# Mutations at the interface of a nanobody and an MGMT family protein

The target was an MGMT family protein from Armatimonadota: MTTNYDGKGLASELYERVAEIPEGYATSYSALGRSLSRPVSGLLVGKWMHRCPSDHPWWRVLAADGSLVVGRKDPMAGHEQRERLEAEGFAFTADGCLIFGERFWEP

The starting nanobody, numbered sequentially along its chain, was: QVQLQESGGGLVQTGGSLRLSCKASGRTSDIKGMAWSRQAPGKQREFVASILRNRDSTYYSGSVKGRFTVSRDNAKETVYLQMNDLKPEDSAVYYCAARVDGDGYPFDEANYYWGRGTQVTVSS

In silico complex, binder last:
């Protein structure tokens, strides 16, 4: 049971953690959720990522299976996410899932 | 502010071609990418194609891939949608959209600007 106060503070923690993701690395919503001072679900992280500041590396956060779930609601944002990840050296499967390899970032 | 003006719509026979244009004006340096969407009567608006400013990367919906091509002329601040092998199900109002760089969030609707649309009608 999350509180409004803790949720607001935890979302700020999330965005700071997102800012720490190194170039060439990516992580999952669930991994980020586990890293917060009070762990939260990957689903809640995904909801909070909707408000991630645009100057933070939001494109380095995706589903653990490699899917770019942002593109389900916002195809242009999903397109940008893929383009930025490819520019950082990531490859994708034929089904459009990112191949993490050794580039999974553990917060 | 960004303003978008579509043109090039019209009536065309099945199997024909049309080229739509979308001219952007205003603070166009903030534009990160542009997209085409379409809406047929009684249906939800659906994504068609997008092109990003970086490397002119393109992406297409499955229903148009291989038939439609999106391209950009940066000197004219214009994005085009070349539509080939048109089918009656392509009939719709086509809308241009632009996503801008801003202080807001990447998924915020306030970061999107829309044109007024141009009608495409494909006759049998």

All structures and effects on binding described here were computed by prediction, not measured in a laboratory.

## CDR1 and the base of CDR3

The K32R/Y112K variant was predicted to enhance affinity and became the working design. In CDR1, Arg32 formed a salt bridge with target Glu80 that lysine had not, despite lying near target Arg84. In CDR3, Lys112 lost the tyrosine's hydrogen bond to target Asp74 and its packing against Met76. The new bridge may have outweighed these losses, but the mutations were not separated.

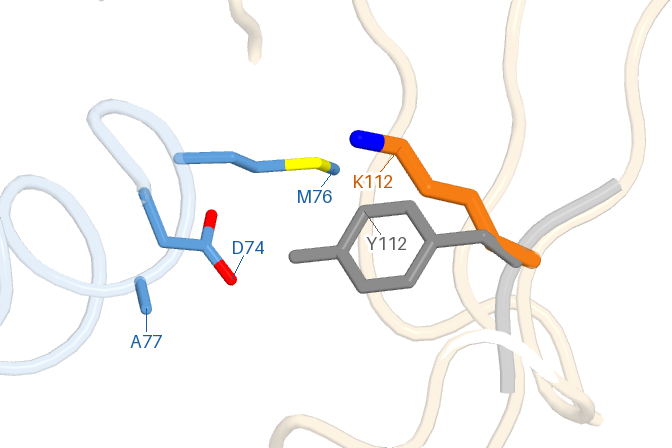
Y112K beside target Asp74 and Met76, with the old side chain gray, the new one orange and target residues blue. The close-ups each come from a single predicted structure, whose polar contacts are dashed; the text counts only contacts that most of the models share.

Once D30S and G33I were made in CDR1, the modelled interaction was about as strong as before, and the working design was retained. Position 30 made no steady contact with either side chain. Ile33 packed against target Met76 and His79, where glycine had only grazed Met76, but binder Leu52 and Asn54 lost contacts.

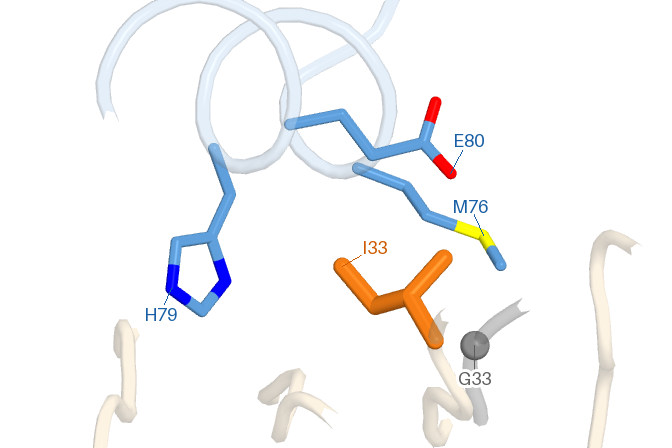
G33I beside target Met76, His79 and Glu80.

G33I alone was predicted to outperform the working design and was carried forward. Ile33 lay against target Met76, His79 and Glu80, probably filling space that glycine had left along this helix, and binder Phe47 and Ala97 also met Met76. The comparison suggested that D30S had offset the benefit.

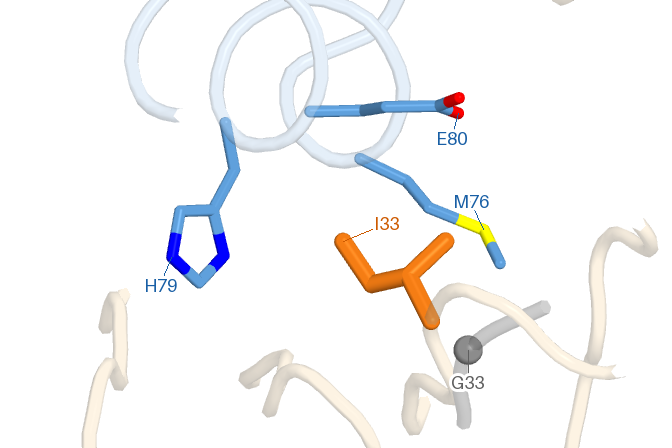
G33I with target residues Met76, His79 and Glu80.

## CDR3 and neighbouring CDR2 positions

The CDR3 variant A98P/G104A was computed to reduce affinity sharply. Positions 98 and 104 still only brushed target Met76 and Ser54, respectively, while binder Arg32 lost packing against target Glu80 and Arg84. Both mutations restrict the backbone, so an altered loop shape was a plausible cause.

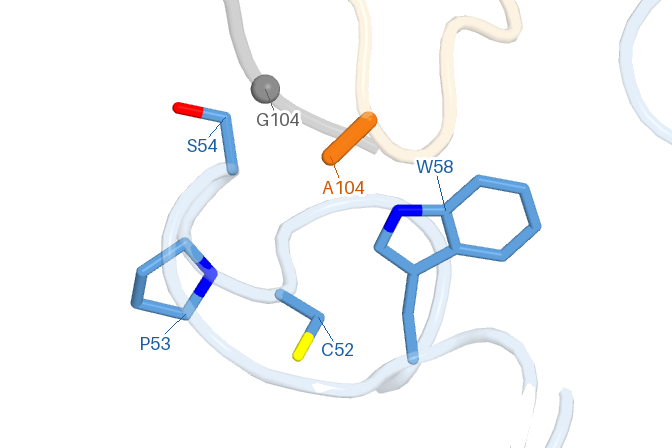
G104A beside target Cys52, Pro53, Ser54 and Trp58.

With D101R and Y105G in place, the predicted interaction was weakened. Arg101 gave up the aspartate's salt bridge to target Arg84, and Gly105 lacked the ring that had rested on target Met49, His50 and Trp58. Either loss could have contributed.

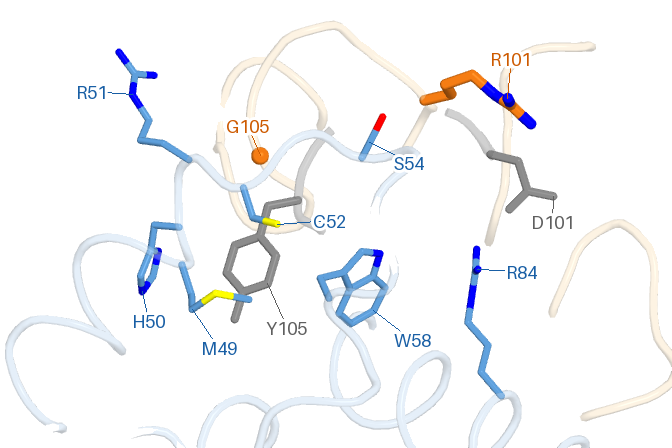
Y105G and D101R with target Met49, His50, Trp58 and Arg84.

Against S57N/T58D/P106G, the working design was expected to remain the better binder. In CDR2, Asn57 kept the serine's hydrogen bonds to target His79 and Glu83, and position 58 stayed peripheral. Gly106 traded proline's packing on target Trp58 and Ala77 for a backbone hydrogen bond to Cys52, and binder Tyr105 shifted, suggesting a less snug CDR3.

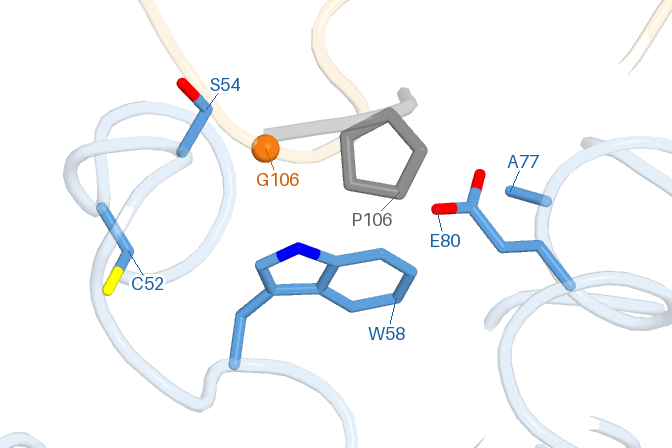
P106G beside target Cys52, Trp58 and Ala77.

## CDR2 and the target helix around His79

L52F was predicted to be a strongly affinity-reducing mutation. Leucine had packed against target Glu83, whereas phenylalanine also reached His79 and Glu80. Binder Phe47 and Ala97, however, lost their hold on target Met76, so the ring may have displaced neighbouring parts of the interface.

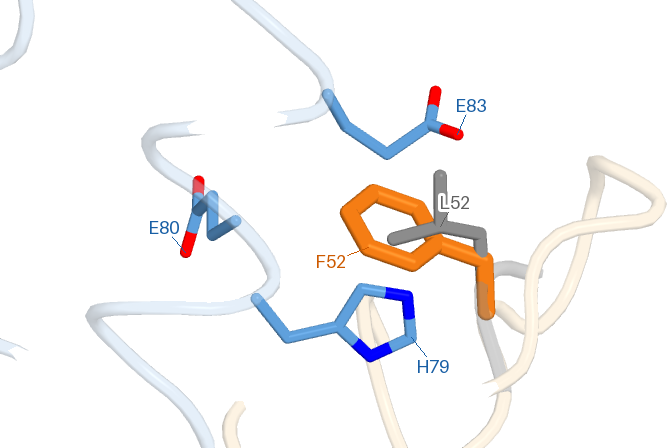
L52F beside target His79, Glu80 and Glu83.

Once S50E was made, the modelled interaction was severely undermined. Ser50 had hydrogen-bonded to target His79. With the longer, charged glutamate, the complex could not be modelled reliably, leaving its new contacts unknown.

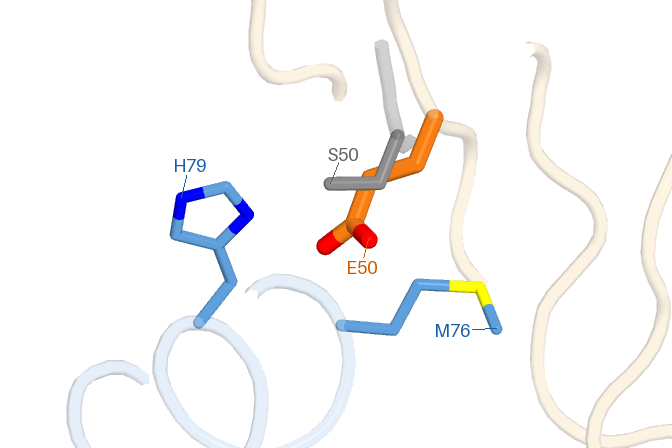
S50E beside target Met76 and His79.

The working design was also expected to bind far better than S50Y. Tyrosine retained a hydroxyl, but on a ring probably too bulky to reproduce the serine's bond to target His79. No trustworthy binding geometry emerged.

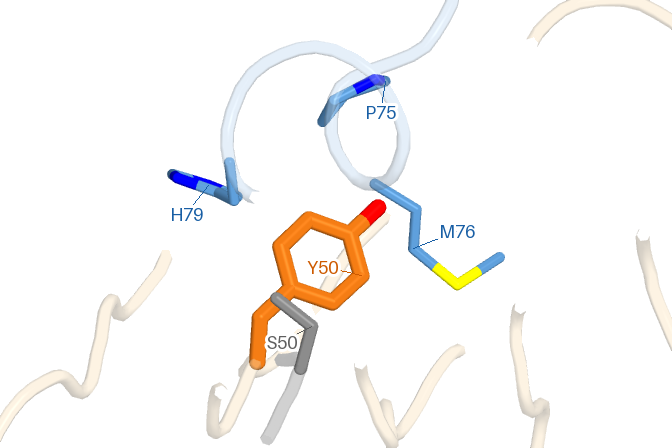
S50Y beside target Pro75, Met76 and His79.

## CDR2 and CDR3 across the binding face

The CDR3 variant G102F/D108E lowered predicted affinity. Phe102 kept the backbone hydrogen bond to target Ser54 without adding ring packing, and Glu108 lost the aspartate's faint contact with target His50. Binder Arg32 and Phe47 also lost some packing, but the cause remained unclear.

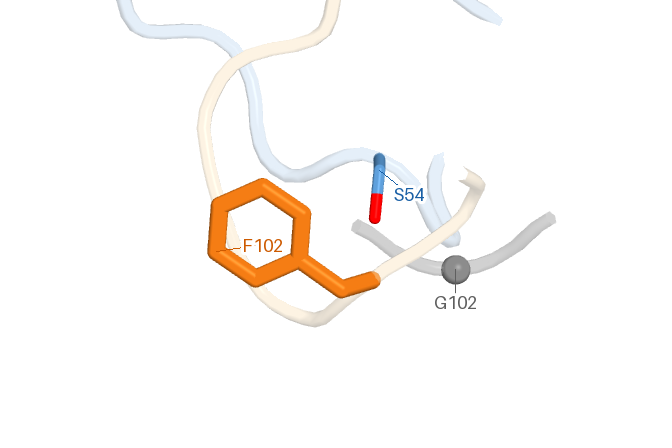
G102F beside target Ser54.

After R55V and Y105S, computed binding was roughly preserved, and the working design stayed unchanged. Val55, like the arginine, only skimmed target Glu83. Ser105 lost the tyrosine's packing on target Met49, His50 and Trp58, but binder Phe107 gained contact with that tryptophan, perhaps compensating.

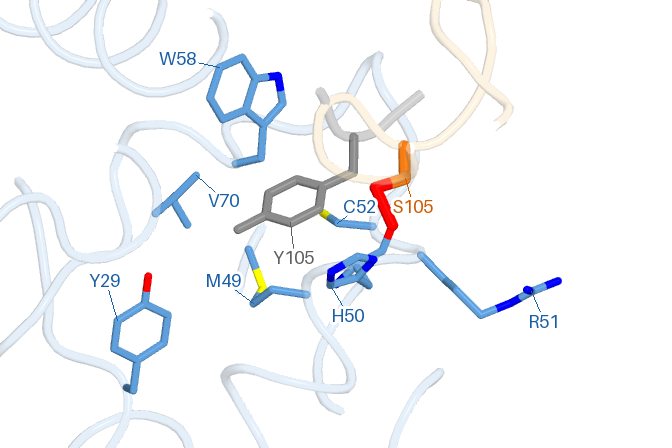
Y105S beside target Met49, His50, Cys52 and Trp58.

S57Y/G104I was predicted to fall far short of the working design. Tyr57 exchanged the serine's hydrogen bonds to target His79 and Glu83 for one to Glu86, while Ile104 made only glancing contacts around target Ser54. The lost bonds, or a branched residue replacing a flexible glycine, could have been responsible.

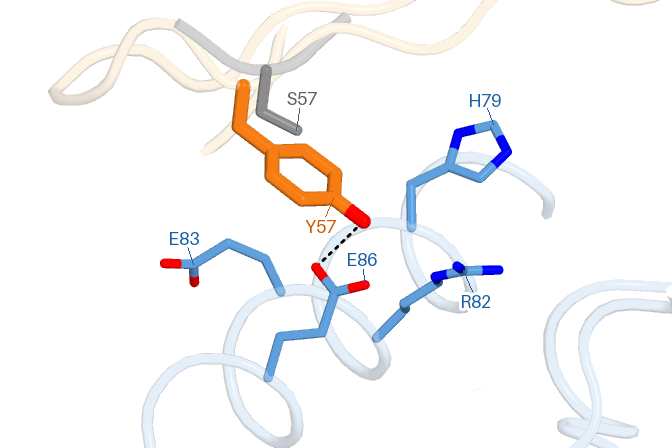
S57Y beside target His79, Glu83 and Glu86.

S50K caused a large fall in predicted affinity. It removed the serine that bonded to target His79, and the nanobody could not be placed with confidence. Since acidic, aromatic and basic replacements had fared alike, size was a likelier explanation than charge.

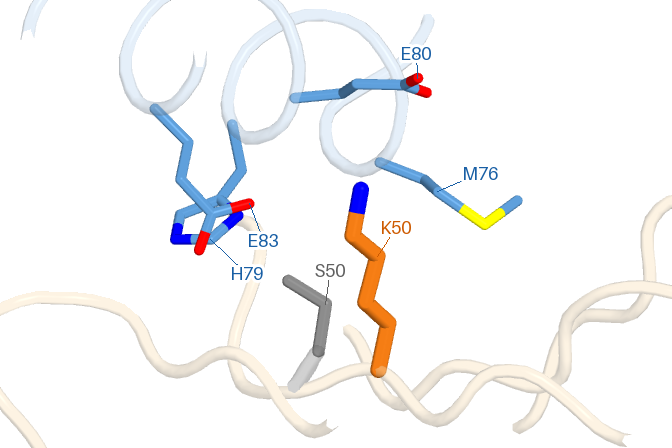
S50K beside target Met76, His79, Glu80 and Glu83.

Once D101N, G102S and K112Y were made, the modelled interaction was strengthened, and this variant became the working design. Lys112 had by then acquired a salt bridge to target Asp74 and contact with Met76; the restored tyrosine packed against both and hydrogen-bonded to Asp74. Asn101 shed the aspartate's bridge to target Arg84 but also its likely repulsion from Glu80. Ser102 kept the backbone bond to target Ser54, which binder Gly104 now engaged as well. No single mutation could be credited.

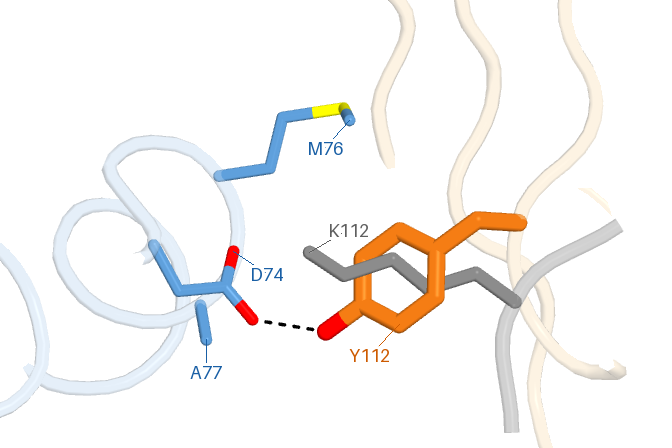
K112Y beside target Asp74, Met76 and Ala77.

## CDR3 around target Trp58, and the CDR2 rim

The new working design was expected to bind better than its P106L/Y112N variant. Leu106 stayed against target Trp58 and gained a backbone bond to Cys52, but lost proline's packing on Ser54. The shorter Asn112 no longer reached target Asp74 or Met76, and binder Arg99 switched its salt bridge from target Glu80 to Asp74.

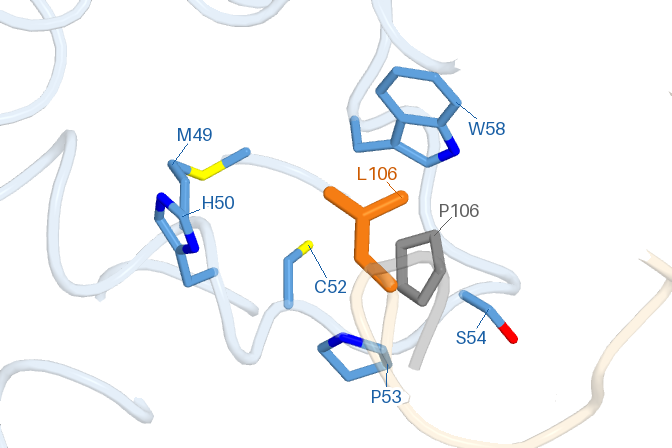
P106L beside target Cys52, Ser54 and Trp58.

T58H/F107W was computed to reduce affinity. Position 58 remained at the margin of target His79. Trp107 kept the phenylalanine's contacts with target His50, Trp58 and Val70, added Met49 and Asp74, and lost Ala77. The larger ring may have fitted less well despite touching more residues.

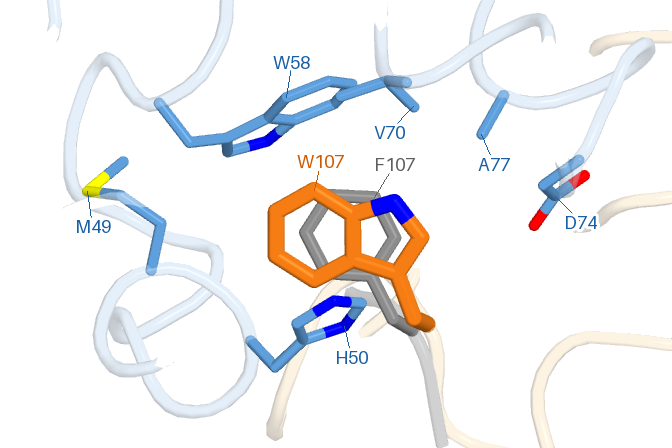
F107W among target Met49, His50, Trp58, Val70, Asp74 and Ala77.

With R55S, D103P and Y105D introduced, the predicted interaction was undermined. Ser55 lost the salt bridge that arginine made to target Glu83 in this working design. Pro103 gained a backbone bond to target Ser54, while Asp105 kept the tyrosine's contact with target Arg51 but not with Cys52 or Pro53. The losses apparently outweighed the added bond.

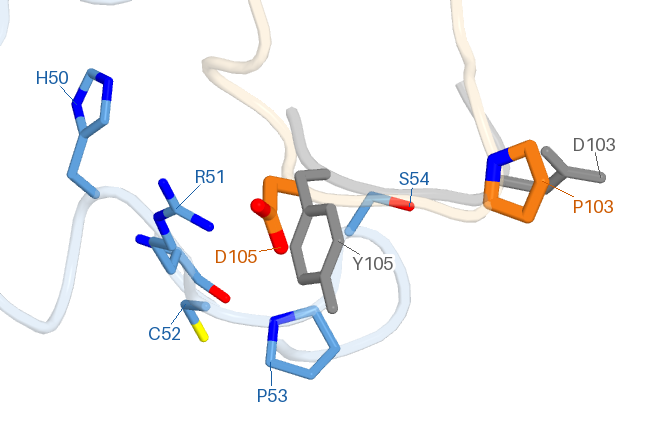
Y105D and D103P beside target Arg51, Cys52, Pro53 and Ser54.

Compared with I51L/F107W, the working design was predicted to be the stronger binder. Position 51 scarcely met target His79 before or after, and Trp107 again gained target Met49 while losing Ala77. A second decline with a different partner mutation implicated the tryptophan, although it was never tested alone.

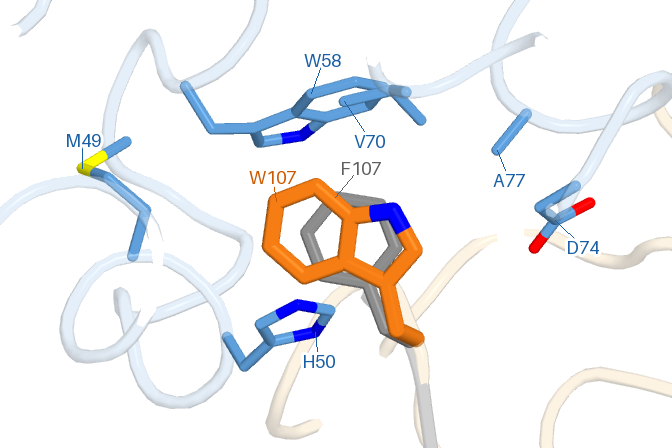
F107W with target Met49, His50, Trp58, Val70 and Ala77.

D108K was modelled as an affinity-reducing mutation. Aspartate had lightly touched target Arg51, whereas lysine made no lasting contact, and binder Tyr105 lost its packing on target Cys52 and Pro53. A positive charge near that arginine may have unsettled the loop.

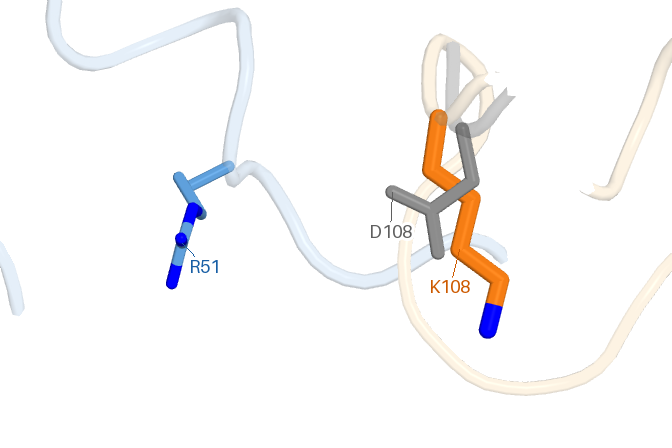
D108K beside target Arg51.

## The interface as a whole

The best design carried K32R, G33I, D101N and G102S, with Tyr112 restored. Its interface was modelled confidently, and it was predicted to bind far better than the starting nanobody.

Its sequence was: QVQLQESGGGLVQTGGSLRLSCKASGRTSDIRIMAWSRQAPGKQREFVASILRNRDSTYYSGSVKGRFTVSRDNAKETVYLQMNDLKPEDSAVYYCAARVNSDGYPFDEANYYWGRGTQVTVSS

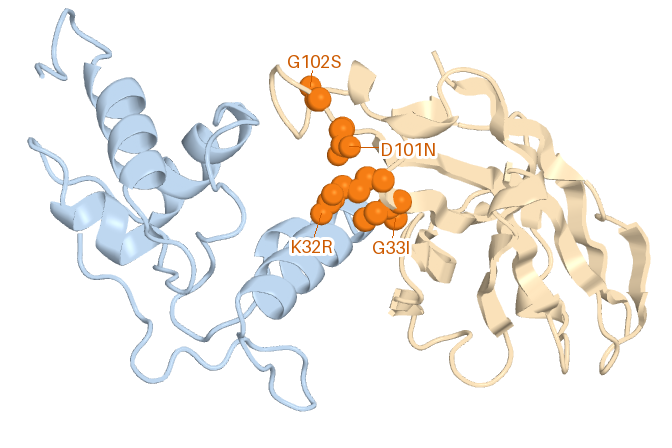
The final complex, with the target pale blue, the binder pale orange and side chains differing from the start as orange spheres.

Along the target helix bearing Met76, His79, Glu80 and Glu83, the predictions favored a branched hydrophobic residue at binder position 33, where isoleucine gave the only gain isolated to one mutation. They also favored a small hydrogen-bonding serine at 50 and leucine over phenylalanine at 52. In the best design, binder Arg32 and Arg99 paired with target Glu80, binder Arg55 paired with target Glu83, and binder Ser57 bonded to target His79 and Glu83.

In CDR3, the favored arrangement placed Pro106 and Phe107 against target Trp58, Tyr112 against target Asp74 and Met76, and the backbones of Ser102 and Gly104 against target Ser54. The ring of binder Tyr105 appeared dispensable in one setting.

The predictions argued most clearly against larger residues at binder positions 50 and 52, and also against lysine at 108. Replacing Gly104 or Pro106, enlarging Phe107 and placing proline at 98 were disfavored too, although that evidence came only from combined mutations.